Tuning a minibinder against an alanine N-acetyltransferase

The target is [ribosomal protein bS18]-alanine N-acetyltransferase from Eubacteriales.

Target sequence: MEIKKLSDEYIKDVAQIEKACFSKPWNELAIAAELKNEFSYFYVAVEDGKAVGFVGLYVLTGEADIVRVGVLPQYRNRGIARAVLKRSLEDTDGDVFLDVRESNAAAIALYRSLGFYDTGVRKNYYSEPEENAVLMKRDALKGGDAVADTRN

Starting binder: GILEKAEEIYEKEKADPEYKKLFEELIELIKLFLEYKDDHDIQRKILKQIAKVIKEILQLMEEKGDKDEEFFDNLVELTIMILAFQFNNRGV

Backbone model:
Amino acid sequence: MEIKKLSDEYIKDVAQIEKACFSKPWNELAIAAELKNEFSYFYVAVEDGKAVGFVGLYVLTGEADIVRVGVLPQYRNRGIARAVLKRSLEDTDGDVFLDVRESNAAAIALYRSLGFYDTGVRKNYYSEPEENAVLMKRDALKGGDAVADTRN
Amino acid sequence: GILEKAEEIYEKEKADPEYKKLFEELIELIKLFLEYKDDHDIQRKILKQIAKVIKEILQLMEEKGDKDEEFFDNLVELTIMILAFQFNNRGV
């Protein structure tokens, strides 16, 4: 298994993962749009030349949002989601935010293992079924640059 | 800026009633996004709705077999402008 940045080569694979993971999957055009977006950072886990998992982030100066995570069902419970998430977080040094279904204990546990903590609950945030979101945050990496900027 | 770009795309695509409806929704969301520039939590929520509508437009393009590269590139540019505005608003 190898973790790579998204490229044209993997757009179809990611679309297949989308269809397997989400009730409203992104299509190939939507994934291609992310590839052209300078604020969008997508990473794929590649097995035998095919993407089997991915993560997408929107990265803004000082902050990032995890906007999409998916792993093909037959490749779950092999640490793939953790691997792509960990790789994506290495390229951001700011605060990272996400929302997750309150019932998704496995995802919440995974995010906690990567340094995320709960910051709140937003009632009835999700639909089909209606469900609360747990809001989670990972603090910025405290490099000397960040501390020096805040003191001025 | 953002609103002007969205309206420009709308004027080109509004002859199709399905695109017209989605762009009217998108433009209203952009107006709300700009109105709530000082509320980080509300802006983040509105941005997610904007992204959802843009994905719906891209889905409609596929369903119609619409291969207009200028339309696609304009949607990407609009997305980038919205994200850049949020960056400048936070950095100012």

All structures and binding outcomes here come from computed predictions of the interface, not from measurements.

Problem. The starting binder is the first baseline, and a variant changes K to R at position 55 and F to H at position 87. K55, in the binder's third helix, rests against target W26 and A30 and forms a salt bridge with E34. F87, in the fourth helix, touches target T61. How does the variant compare?

Solution. By the model, it is more likely to bind, and it becomes the baseline. R55 keeps W26 and A30 but loses the salt bridge. H87 touches target F39, L60 and T61, and hydrogen bonds to both the side chain and backbone of T61. A ring that can make hydrogen bonds plausibly suits this polar spot better than phenylalanine, though neither change is tested alone.

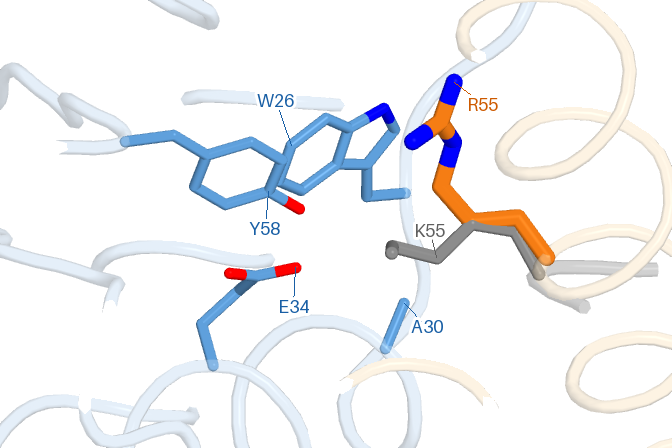
K to R at position 55 near target W26, A30 and E34, with the old side chain gray, the new one orange and target residues blue. Dashes in these pictures mark polar contacts in a single prediction; only those that persist from model to model count as bonds in the text.

Problem. The next variant changes E to D at position 56 and A to I at position 84. Binder E56, in the third helix, has no lasting contact with the target, while A84, in the fourth, touches target F39. What happens to predicted binding?

Solution. The model rates this variant more likely to bind, so both changes carry forward. D56 still makes no regular contact, and I84 lies against target L60 instead of F39. The binder also shifts. Its D41 gains a salt bridge with target R122, its R44 leaves F97 and moves near R122, and its K48 loses a salt bridge with D99. Larger hydrophobic bulk against L60 may help, but that cannot be separated from the other change or the shift.

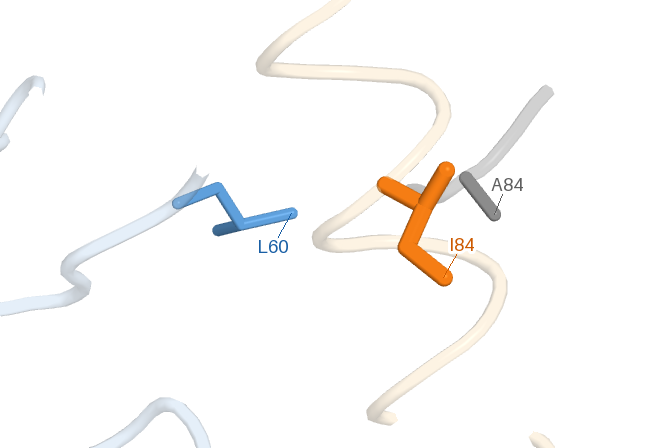
A to I at position 84 beside target L60, with the old binder overlaid on the new pose.

Problem. Binder R90, in the loop after the fourth helix, forms salt bridges with target E63 and D65, leans on F97 and hydrogen bonds through its backbone to R122. What follows from changing R to G at position 90?

Solution. The variant is less likely to bind, by the model, and the baseline stays. G90 holds no consistent contact, and elsewhere binder L83 loses target F39 while I84 gains it. The likely cost is the removal of a long, positive side chain from an acidic patch, perhaps compounded by glycine's flexibility.

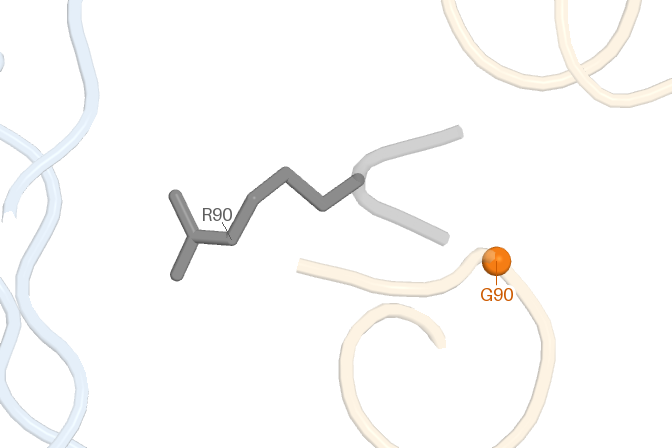
R to G at position 90, with the designs overlaid and no target residue near enough to draw.

Problem. Consider E to M at position 62 with V to F at position 76. Binder E62, in the third helix, touches target N27 and L29 and hydrogen bonds to N27 and the backbone of E28 and L29, though it lies near E28's negative charge. V76, in the fourth helix, sits against target A33 and K36. How does this pair fare?

Solution. Binding becomes far less likely in the model, and both changes are dropped. The binder cannot be placed with confidence, so there are no new contacts to read. Methionine cannot reproduce the carboxylate's hydrogen bonds, and phenylalanine may crowd the target's helix. Either could be responsible.

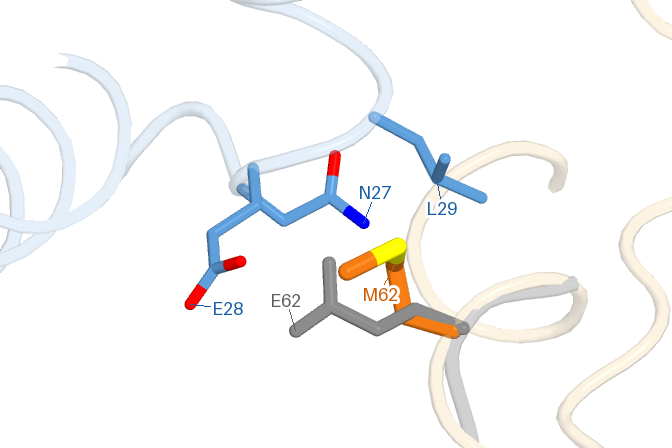
E to M at position 62, overlaid on the earlier pose beside target N27, E28 and L29.

Problem. A variant changes L to Y at position 58 and L to V at position 83. Binder L58, in the third helix, nestles against target L29 and A30, with its backbone hydrogen bonded to N27. L83, in the fourth helix, meets target F39, Y58 and L60. What does the model predict?

Solution. It finds the variant far less likely to bind, leaving the baseline in place. The new tyrosine keeps the old leucine's contacts, while V83 loses target L60. Nearby, binder Q59 and E62 no longer nestle against N27, and E62 loses its hydrogen bond to the E28 backbone. Some contacts form elsewhere, including one from binder K48 to the Y125 backbone. The tyrosine may disturb the fit around N27, or valine may be too short for its hydrophobic patch.

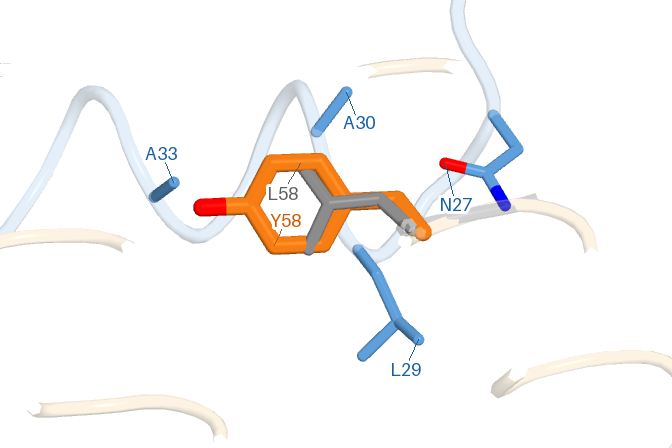
L to Y at position 58 among target N27, L29, A30 and A33.

Problem. Now take E to N at position 62 and R to H at position 90. Binder E62 hydrogen bonds to the target from N27 to L29, and R90 pairs with target E63 and D65. What is the effect?

Solution. This variant is far less likely to bind, by the model, and is set aside. No reliable pose emerges. Asparagine is polar but shorter than glutamate and uncharged, while histidine lacks arginine's reach and dependable positive charge. Both sets of polar contacts may suffer, in unknown proportion.

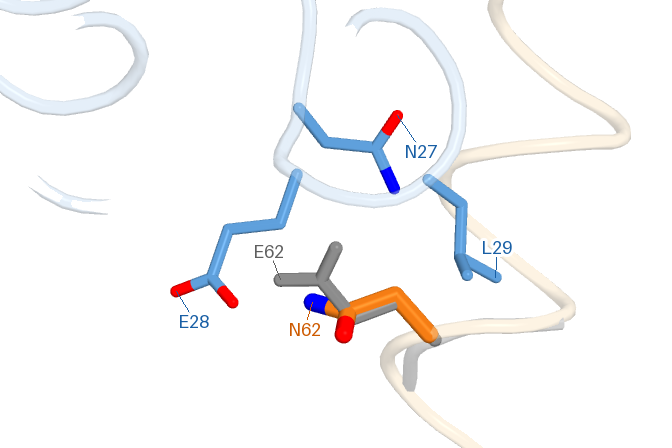
E to N at position 62, overlaid on the earlier pose beside target N27, E28 and L29.

Problem. What about L to A at position 58 with R to F at position 90? Binder L58 covers target L29 and A30, and R90 touches F97 alongside its salt bridges to E63 and D65.

Solution. The modelled likelihood of binding falls sharply, and the baseline holds. The position of the binder is again uncertain. Alanine probably leaves a gap at L29 and A30, and phenylalanine, although it could meet F97, offers the acidic residues no partner. The pair does not show which loss matters more.

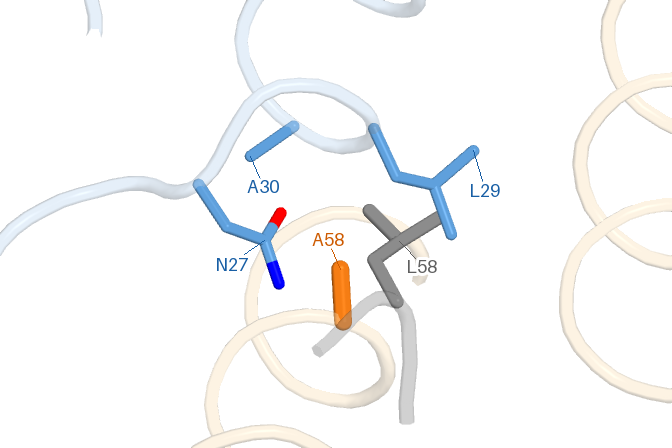
L to A at position 58 next to target N27, L29 and A30.

Problem. The changes here are R to G at position 55 and L to I at position 83. In the baseline, binder R55 lies against target W26, and L83 contacts F39, Y58 and L60. Where does this leave the design?

Solution. It is far less likely to bind, according to the model, which settles on no trustworthy arrangement. Neither change is kept. Glycine removes the side chain covering W26 and tends to destabilize helices. Isoleucine, like the valine tried earlier, branches close to the backbone and may fit differently from leucine, but neither is tested alone.

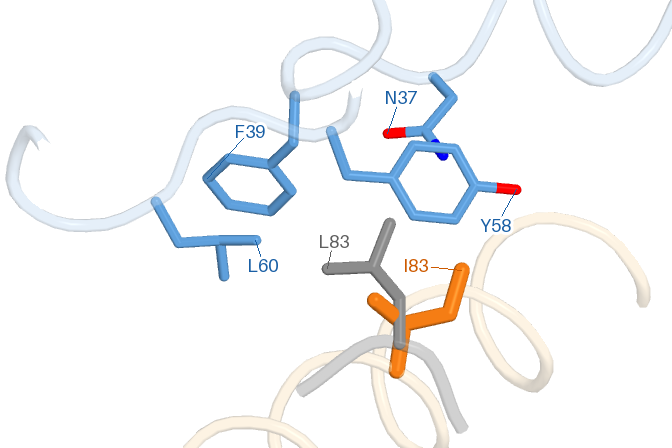
L to I at position 83 among target N37, F39, Y58 and L60.

Problem. Binder K48, in the third helix, lies along target Y125 and Y126. What does changing K to V at position 48 do?

Solution. By the model, this single change makes the binder far less likely to bind, so K48 stays. The prediction yields no dependable pose. Lysine's long chain can stretch across aromatic rings, and its charge can interact favorably with their faces. Valine probably falls short of the tyrosines, and it is also less suited to a helix.

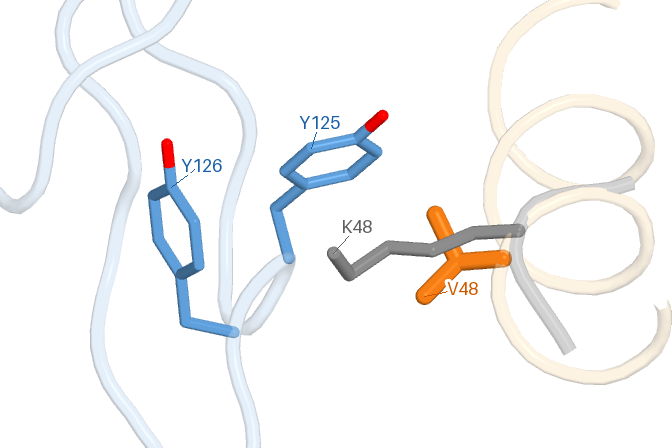
K to V at position 48, overlaid on the earlier pose beside target Y125 and Y126.

Problem. Binder R44, also in the third helix, touches target R122, placing positive charges close together. What comes of changing R to Q at position 44?

Solution. The model judges the variant more likely to bind, and it becomes the baseline. Q44 keeps the contact with R122 and adds one with target Y125. Glutamine probably relieves the repulsion while remaining long enough to fill the space. Although R44 formed salt bridges with E63 and D65 in the starting design, its surroundings have since changed.

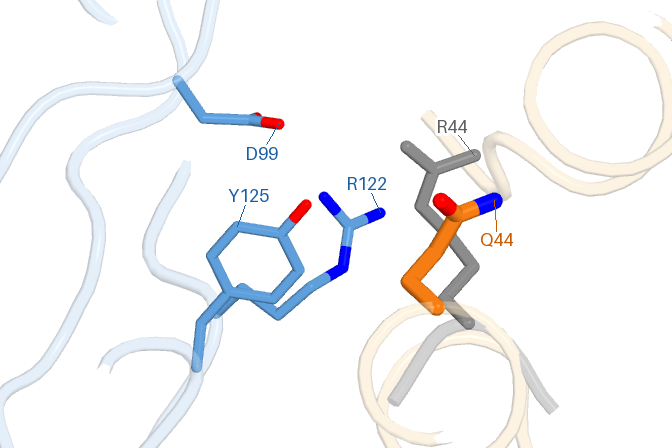
R to Q at position 44 near target D99, R122 and Y125.

Problem. A variant changes K to E at position 48 and R to K at position 55. Binder K48 spans target Y125 and Y126, and R55 rests on W26 and A30. How does it compare with the baseline?

Solution. It is less likely to bind, by the model, and is not adopted. K55 retains the arginine's contacts. E48 touches and hydrogen bonds to Y125 but loses Y126, and binder K45 loses a hydrogen bond to the backbone of target N124. This points tentatively to position 48, where glutamate, like valine, is shorter than lysine and lacks its positive charge. A contribution from position 55 remains possible.

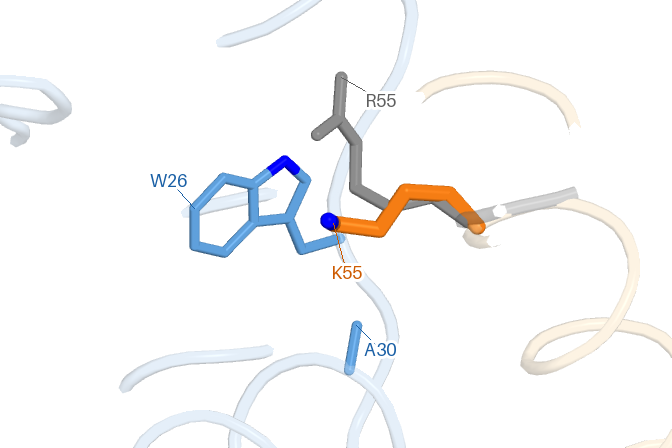
R to K at position 55 beside target W26 and A30.

Problem. Take D to G at position 41 and N to K at position 88. Binder D41, in the third helix, forms a salt bridge with target R122, while N88, in the fourth, has no stable contact. What is the predicted result?

Solution. The variant is about as likely to bind in the model, and the baseline is retained. G41 only grazes R122, K88 finds no regular partner, and binder I84 loses target L60. The salt bridge appears dispensable, unless the second change offsets its loss.

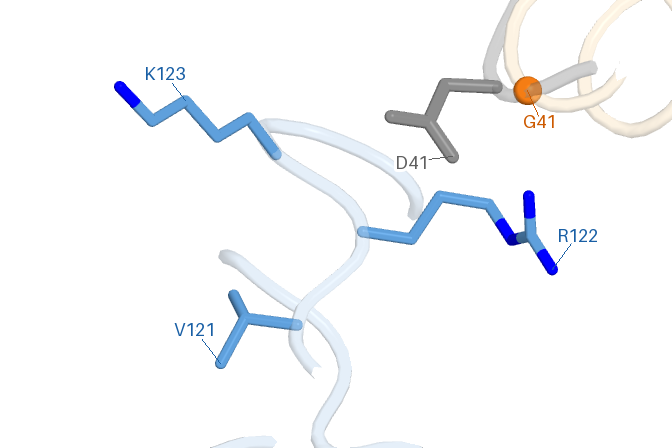
D to G at position 41 near target V121, R122 and K123.

Problem. Binder G91, in the terminal loop, makes no persistent contact with the target. How does changing G to H at position 91 affect the design?

Solution. The modelled likelihood of binding is essentially unchanged, so G91 stays. H91 hydrogen bonds to target E63, but binder I84 loses L60 and the R90 backbone loses its bond to R122. These effects may cancel, or a bond from a flexible tail may be worth little.

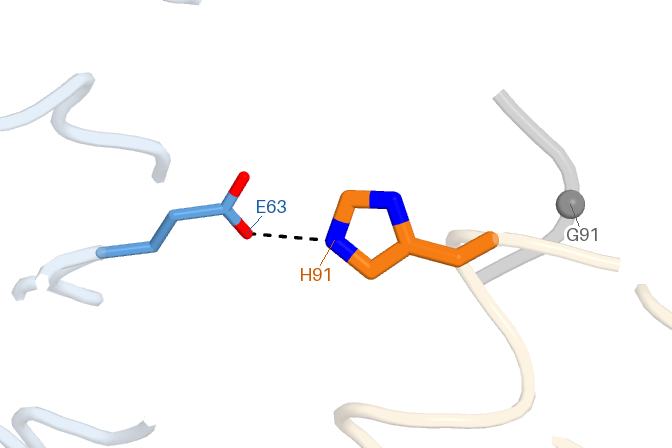
G to H at position 91 beside target E63, with the old binder overlaid on the new pose.

Problem. What happens with D to G at position 41 alone, where binder D41 touches and pairs with target R122?

Solution. By the model, binding is about as likely as before, and the baseline stands. G41 scarcely reaches R122. With the change isolated, the salt bridge does seem to contribute little, perhaps because water competes well for these charges.

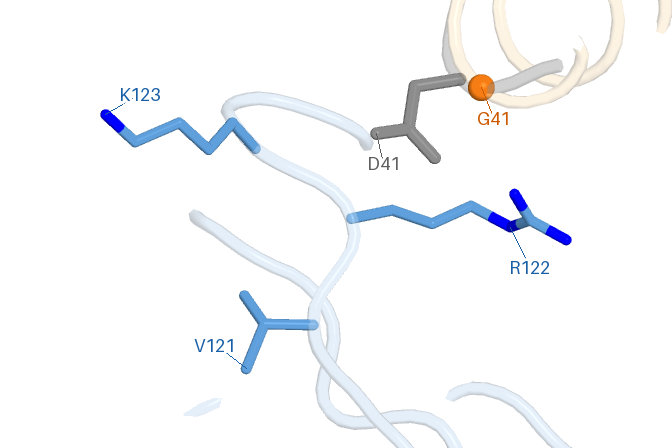
D to G at position 41 on its own, near target V121, R122 and K123.

Problem. This variant changes F to L at position 23, in the binder's second helix, and F to E at position 85, in its fourth. Neither phenylalanine regularly touches the target. What should be expected?

Solution. The model finds it neither more nor less likely to bind, and the changes are not kept. Both new residues also stay clear of the target, which probably explains the tolerance. Binder R90 loses its backbone bond to target R122 without evident cost.

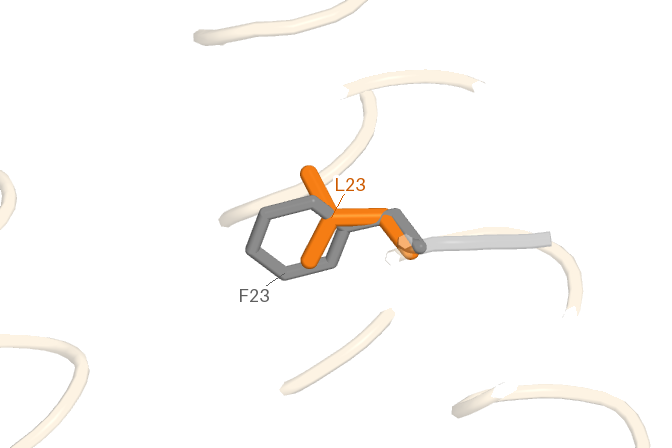
F to L at position 23, with no target residue near enough to draw.

Problem. Consider K to E at position 37 with D to G at position 41. Binder K37, in the loop before the third helix, has no enduring target contact, and D41 pairs with target R122. How does the combination fare?

Solution. It is roughly as likely to bind, by the model, so the baseline remains. E37 gains no consistent contact and G41 just brushes R122. Since the glycine alone makes little difference, reversing the charge at position 37 appears neutral too.

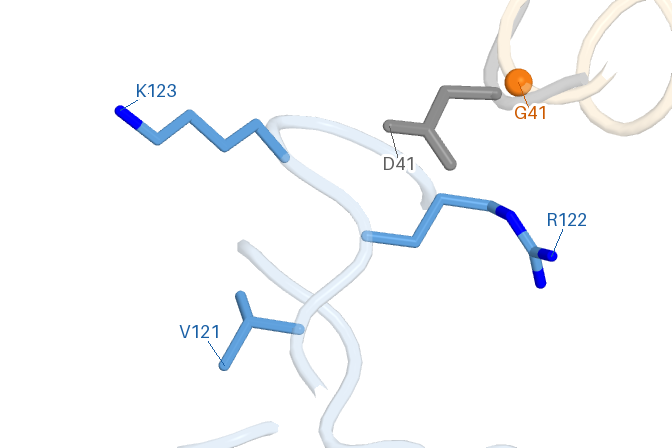
D to G at position 41, in the variant also carrying E37, near target V121, R122 and K123.

The best design overall is this baseline, which carries R to Q at position 44, K to R at position 55, E to D at position 56, A to I at position 84 and F to H at position 87. By the model, it is far more likely to bind than the starting binder, and its interface is predicted with confidence.

Final binder: GILEKAEEIYEKEKADPEYKKLFEELIELIKLFLEYKDDHDIQQKILKQIAKVIRDILQLMEEKGDKDEEFFDNLVELTIMILIFQHNNRGV

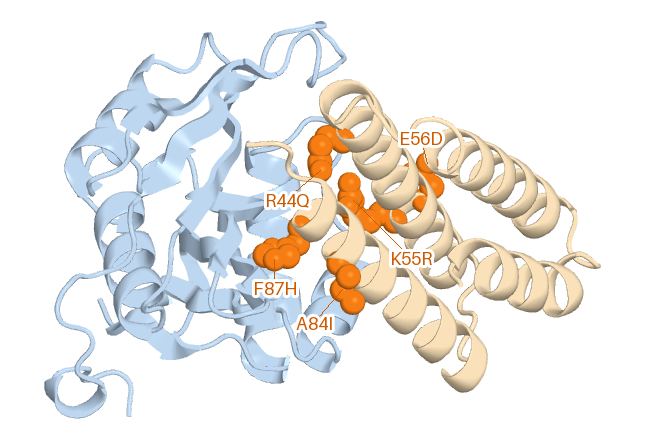
The final complex, with the target pale blue, the binder pale orange and side chains that differ from the start as orange spheres.

The predictions favor a binder whose third and fourth helices combine hydrophobic cover with well-placed polar groups. The clearest evidence, from single changes, supports a long, positive K48 across target Y125 and Y126, a neutral Q44 beside R122, and a positive R90 reaching E63 and D65.

Paired changes give less certain support to the rest. They favor binder L58 against target L29 and A30, V76 against A33 and K36, and L83 and I84 at the patch formed by F39, Y58 and L60. They also favor a long R55 over W26, E62 hydrogen bonding from N27 to L29, and H87 hydrogen bonding to T61. Binder F72 and I80 add hydrophobic contacts but are never varied.

The predictions argue against shortening positions 48 and 90 or removing their charge, and against a positive residue at 44 facing target R122. They also suggest caution in reshaping positions 58, 62, 76 and 83. Positions 23, 37, 41, 85, 88 and 91 tolerate the changes tried, with no predicted gain.